Designing a minibinder against a putative acyl carrier protein homolog

The target is a putative acyl carrier protein homolog from Mycoplasmatota.

Target sequence: MNVRDVILKELRKFSNKEISDDSNIKDLNIDSLDLLQLVVTLEKNMQISISDEELLSIKTVKDIINIINKKKN

Starting binder: SAEEAEAERKARALLDEIVKKNAEKIKKIKAKSLAEMRQKLGEPFLEFIKEPEGKALFKEVKADKVAQDVFLELMREEAKRLYEALLNQ

The predicted pose of the binder on its target:
């Protein structure tokens, strides 16, 4: 399963809305605790760590995908 | 306010139990950066909220937006404290 599919699978656990790469995270009804759970889960599953600066830069689903792709390379 | 104090109480209760229940695992965390320390502290958090006591505390924090924000800050502060302790060994 590729990175994008994993991220979308995890996001669907927290949101019933339609999700695309261009979706703004704040528009998905994901609260701060949901985002923490998501990020920690992704970090664990992919054996990566995401900095505070990278976390603050996240606005869209695509931002999450790009950050994780960079970390896995 | 009374609401803010209750939010802090809920957030603190959740963090304190995570740290207490995982003290030995947390003592053994080795990290090369603050980001790595925060990442490794995340696993005790995920594990604790799966347990009945953890679920109850988590539910209280999740129901209160202010408590959520306080909890996120407390987790960040704990990761920083643990990382700084490693640097000072």
């Amino acid at each position: 399963m590729n990175v994008r599919d994993v991220i979308l699978k995890e996001l669907r656990k927290f949101s019933n809305k339609e999700i695309s790469d261009d979706s703004n995270i704040k528009d998905l009804n994901i609260d701060s605790l949901d985002l923490l759970q998501l990020v920690v889960t992704l970090e664990k599953n992919m054996q990566i760590s995401i900095s505070d600066e990278e976390l603050l830069s996240i606005k869209t689903v695509k931002d999450i995908i790009n950050i994780i792709n960079k970390k896995k390379n | 306010s009374a609401e803010e104090a209750e939010a802090e109480r809920k957030a603190r209760a959740l963090l304190d139990e995570i740290v207490k229940k995982n003290a030995e695992k947390i003592k053994k965390i080795k990290a090369k950066s603050l980001a790595e320390m925060r990442q490794k502290l995340g696993e005790p958090f995920l594990e604790f909220i799966k347990e009945p006591e953890g679920k109850a505390l988590f539910k209280e924090v999740k129901a209160d937006k202010v408590a959520q924000d306080v909890f996120l800050e407390l987790m960040r502060e704990e990761a920083k404290r643990l990382y700084e302790a490693l640097l000072n060994q």

All structures and binding outcomes here are computed predictions, not measurements.

Candidate 1. F45W+L46V edits the binder's second helix, where F45 rests on target L36 and Q37, and L46 on target V40. The calculation strongly disfavors it relative to the starting design, our first template. No reliable complex emerges. Either the bulkier ring or the shorter valine could spoil the fit.

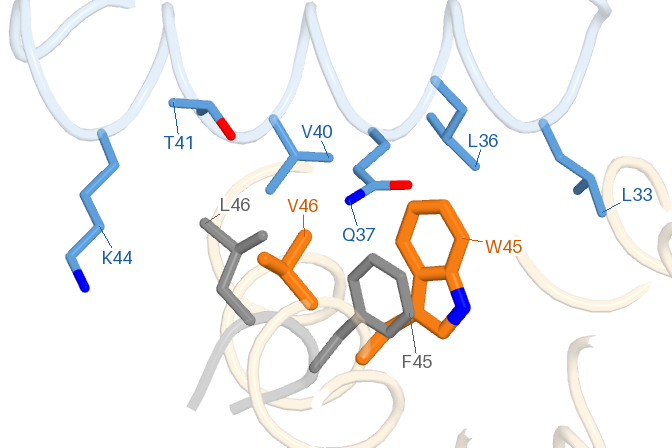
F45W+L46V near target L36, Q37 and V40, with old side chains gray, new ones orange and target residues blue. Here and below, any dashes link polar atoms that lie close in one sampled model; the discussion ignores those that don't recur across predictions.

Candidate 2. A35L+G42I enlarges two small residues in the second helix: A35 lies against target S51, and G42 grazes target V40. It comes out far behind in the prediction, with no dependable placement. One or both sites may lack room for a branched side chain.

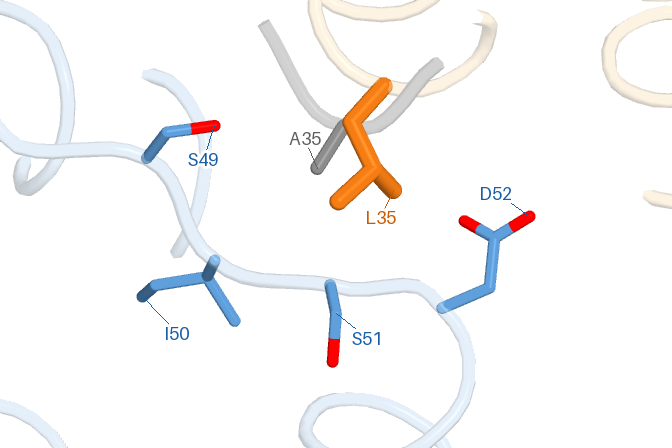
A35L beside target S49, I50, S51 and D52.

Candidate 3. F58W replaces a third-helix ring that sits on target L33 and Q37. This single edit underperforms badly in silico and leaves the binding mode uncertain. Tryptophan is also aromatic, so its size or shape is the likely problem.

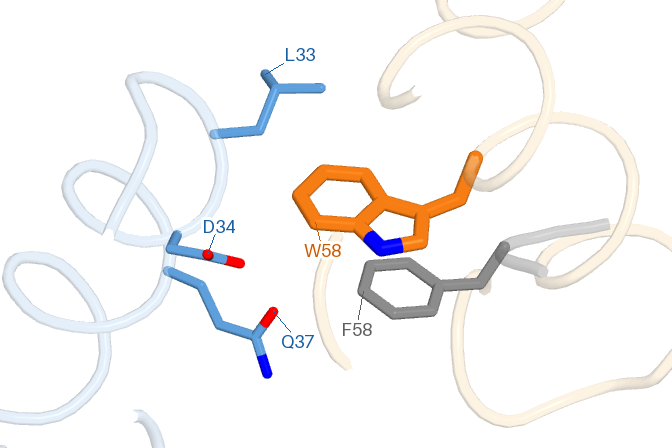
F58W with target L33, D34 and Q37.

Candidate 4. M75L changes a fourth-helix methionine with no consistent target contact. The result is expected to be a stronger binder and becomes the template. L75 now reaches target L36, although binder R38 loses its salt bridge to target D52. Leucine, less flexible than methionine, plausibly extends the hydrophobic contact.

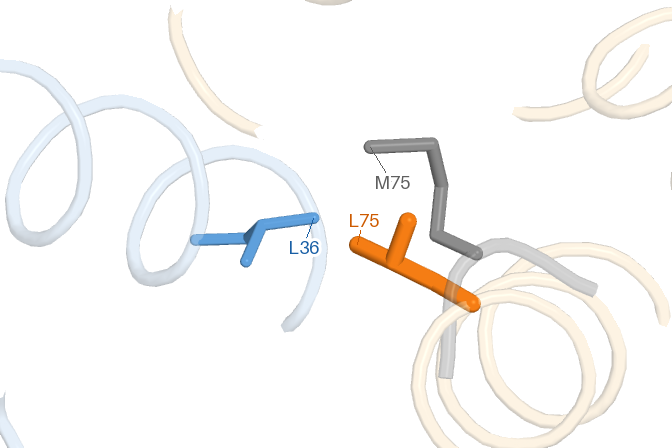
M75L next to target L36.

Candidate 5. F58W+Q68Y pairs the tryptophan with an edit in the fourth helix. F58 covers target L33 and Q37, while Q68 contacts target D31 and L33, hydrogen-bonding to the former and the latter's backbone. The pair falls far behind in the prediction, without a credible complex. F58W alone was similarly damaging, so we learn little about tyrosine.

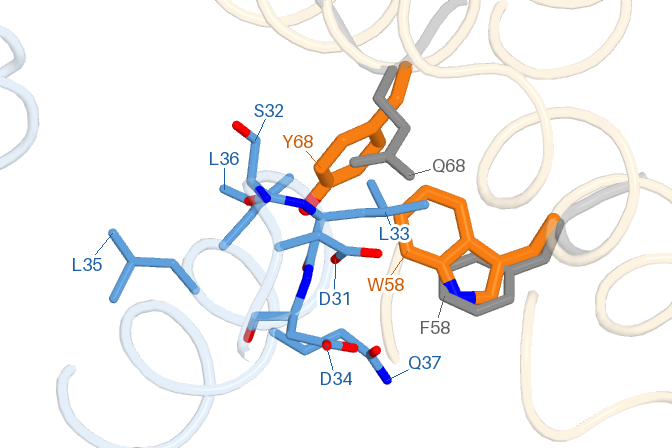
F58W+Q68Y overlaid on the template's pose, near target D31, L33 and Q37.

Candidate 6. Q39G+F45M trims two second-helix residues: Q39 leans on target E43 and S49, and F45 on target L36 and Q37. The calculation favors it, and both edits enter the template. G39 only brushes target V40 and E43, and M45 retains target L36. Binder R38 regains target D52, while binder E43 and L46 pick up target K44 and Q37, respectively. Less bulk may let the helix settle better, though neither edit can be credited alone.

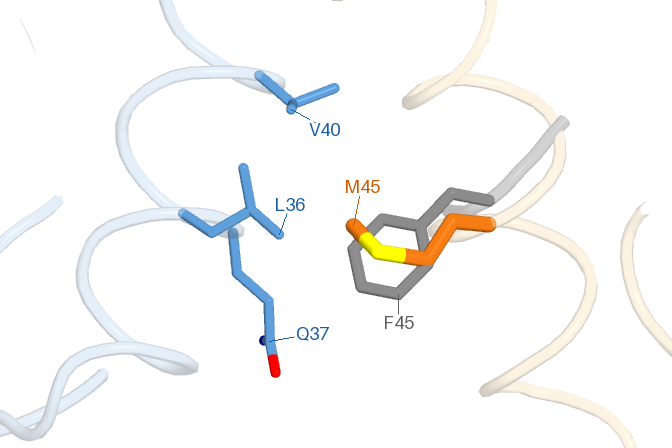
F45M facing target L36, Q37 and V40.

Candidate 7. L72Y puts an aromatic residue in the fourth helix, where leucine touches target L36. It is expected to be a much weaker binder. Y72 keeps that contact, reaches target L55 and hydrogen-bonds to target D52, but binder V61 loses target L33. The ring may shift the binder at a cost the new contacts cannot repay.

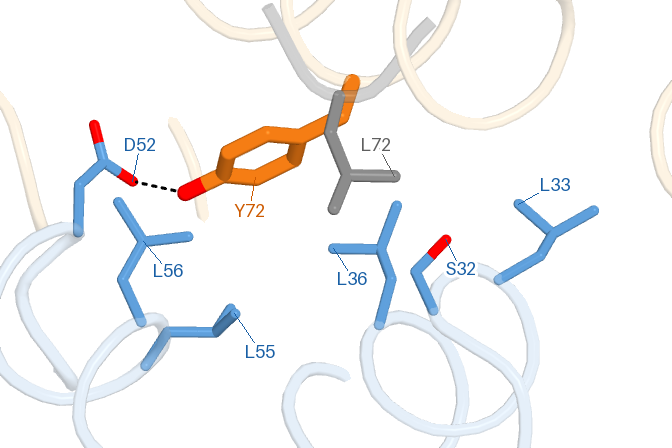
L72Y among target L36, D52 and L55.

Candidate 8. D69E+N88D alters the fourth helix, where D69 skims target S32 and N88 has no lasting target contact. The prediction is essentially unchanged, so the template stays. The longer E69 hydrogen-bonds to target S32, and D88 remains unengaged. An exposed hydrogen bond may gain little over bonding to water.

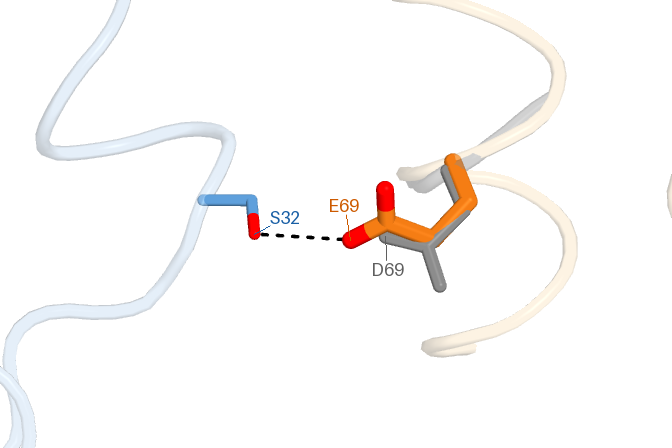
D69E beside target S32.

Candidate 9. E43A shortens a binder glutamate in the second helix that lies along target K44. This candidate underperforms in silico. A43 merely grazes target V40. Glutamate's length and negative charge probably suit the neighboring lysine, even without a defined salt bridge.

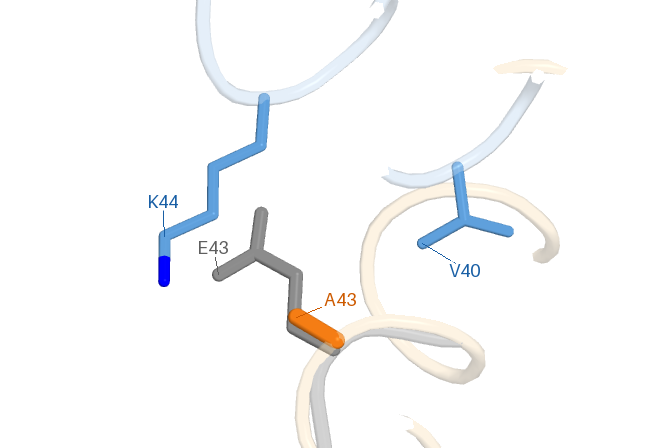
Binder E43A near target V40 and K44.

Candidate 10. A35E+M45F adds a charge where A35 meets target S51 and restores the ring where M45 meets target L36. The calculation heavily disfavors it. E35 still touches target S51 and F45 adds target Q37, but binder E43 leaves target K44. Added bulk may displace the helix, or E35 may be repelled by nearby target acids.

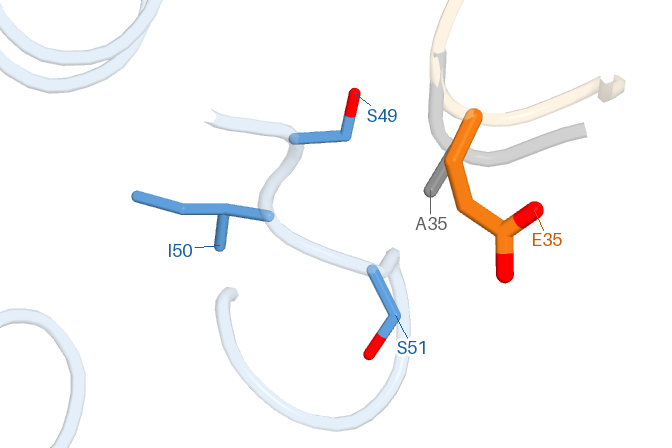
A35E with target S49, I50 and S51.

Candidate 11. M45W+L46V revisits the first pair of substitutions, now with M45 on target L36, and L46 on target Q37 and V40. Again the prediction puts it far behind. W45 spans target L33, L36 and Q37, while V46 keeps only target V40. Despite gains elsewhere, binder V61, Q68 and L75 lose contacts with target L33, S32 and L36, respectively. The large ring may prop the neighboring helices away, though valine could share responsibility.

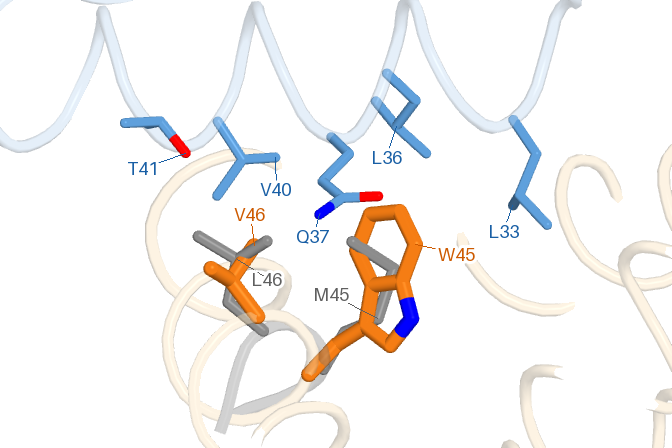
M45W+L46V against target L33, L36, Q37 and V40.

Candidate 12. A35K+Q68R introduces two positive charges. A35 touches target S51, and Q68 hydrogen-bonds to target D31 and the backbone of target S32 and L33. It underperforms severely in silico, yielding no trustworthy complex. Opposite charge should suit this acidic surface, so the long side chains may simply not fit at one or both sites.

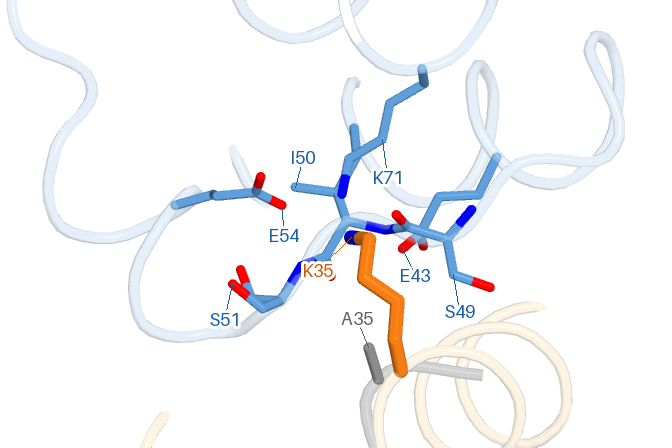
A35K overlaid on the template's pose, near target E43, S51 and E54.

Candidate 13. G39K+L46K places lysines where G39 lightly meets target V40 and E43, and L46 covers target Q37 and V40. A much weaker binder is expected. K39 contacts target E43, I48 and S49, and K46 hydrogen-bonds to target T41. However, binder R38 loses its salt bridge to target D52, and binder E43 and V61 lose target K44 and L33. Crowding at 39 or a charge against hydrophobic target V40 could be responsible.

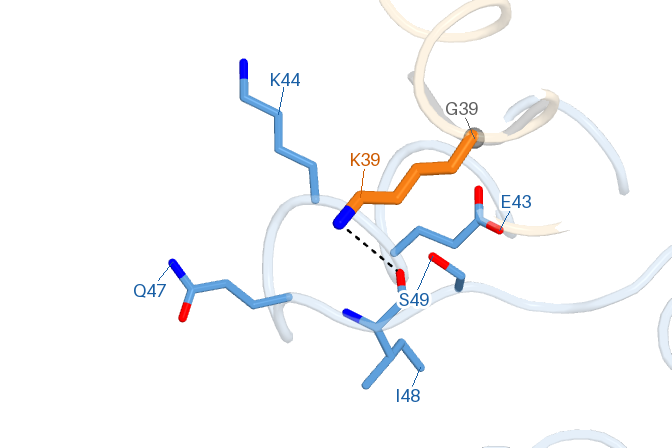
G39K near target E43, I48 and S49.

Candidate 14. V66K+Q68P edits the start of the fourth helix. V66 has no regular target contact, while Q68 hydrogen-bonds to target D31 and the backbone of target S32 and L33. The pair comes out ahead in the prediction and becomes the template. K66 stays unengaged, and P68 rests on target D31 without those hydrogen bonds. Binder D69 now hydrogen-bonds to target S32, and binder M45 and K62 gain contact with target Q37 and D31. Compact proline often suits a helix's first turn and may improve the fit, but lysine's charge could also help.

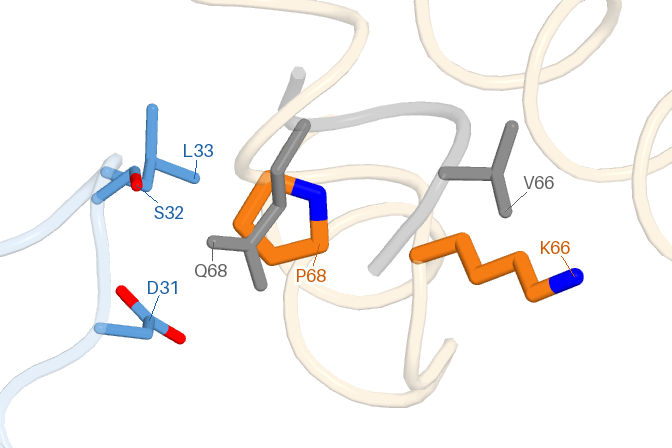
V66K+Q68P near target D31, S32 and L33.

Candidate 15. K62Y+F71M replaces a third-helix lysine that touches target L33 and forms salt bridges with target D31 and D34, along with a fourth-helix ring on target L33 and L36. The calculation disfavors it by a wide margin and finds no convincing complex. Tyrosine cannot form salt bridges, and methionine may cover the leucines less well; either loss could matter.

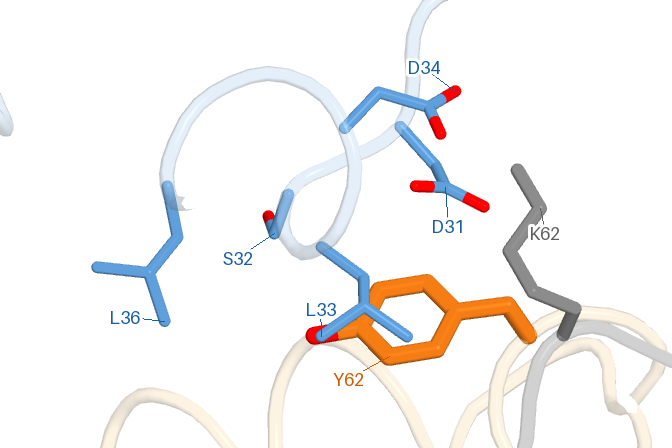
K62Y overlaid on the template's pose, near target D31, L33 and D34.

Candidate 16. L72F swaps the leucine lying on target S32 and L36 for phenylalanine. It comes out behind in the prediction. F72 touches target L36, L55 and L56 but gives up target S32. With tyrosine also disfavored, ring bulk seems to be a problem even without the hydroxyl.

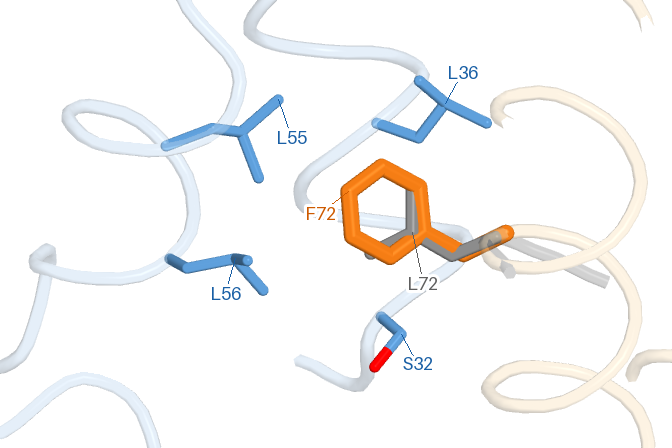
L72F among target S32, L36, L55 and L56.

The best design overall is candidate 14, which carries Q39G+F45M+V66K+Q68P+M75L. It far outperforms the starting design in silico, with a confidently modeled interface.

Final binder: SAEEAEAERKARALLDEIVKKNAEKIKKIKAKSLAEMRGKLGEPMLEFIKEPEGKALFKEVKADKKAPDVFLELLREEAKRLYEALLNQ

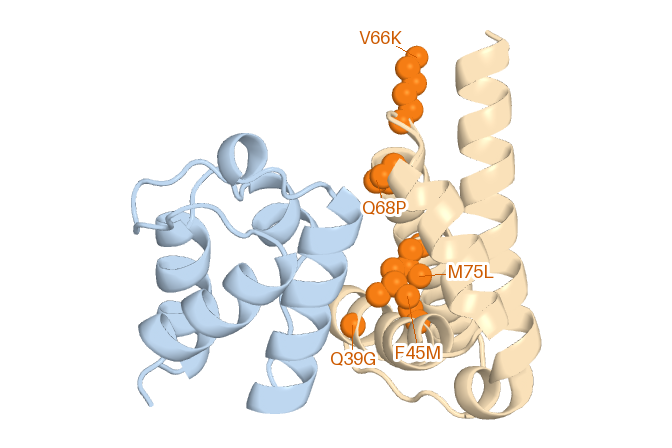
The final complex, with the target pale blue, the binder pale orange and side chains that differ from the start as orange spheres.

The predictions favor a hydrophobic center of closely fitted side chains. Binder M45, F58, V61, F71, L72 and L75 cover target L33 and L36, while binder L46 and I49 lie along target Q37, with L46 also on target V40. Single edits support phenylalanine over tryptophan at 58, leucine over aromatics at 72, and leucine over methionine at 75.

Around this center, the favored design pairs opposite charges: binder K62 with target D31 and D34, binder R38 with target E43 and D52, binder R76 with target D52, and binder E43 beside target K44. Binder D69 hydrogen-bonds to target S32.

Paired edits suggest, less firmly, keeping binder positions 35, 39 and 42 small, with methionine at 45 and proline at 68. The predictions argue for avoiding extra bulk at these sites, charge at 46 and loss of the lysine at 62. A larger side chain that adds contacts of its own can still be disfavored when established ones are lost.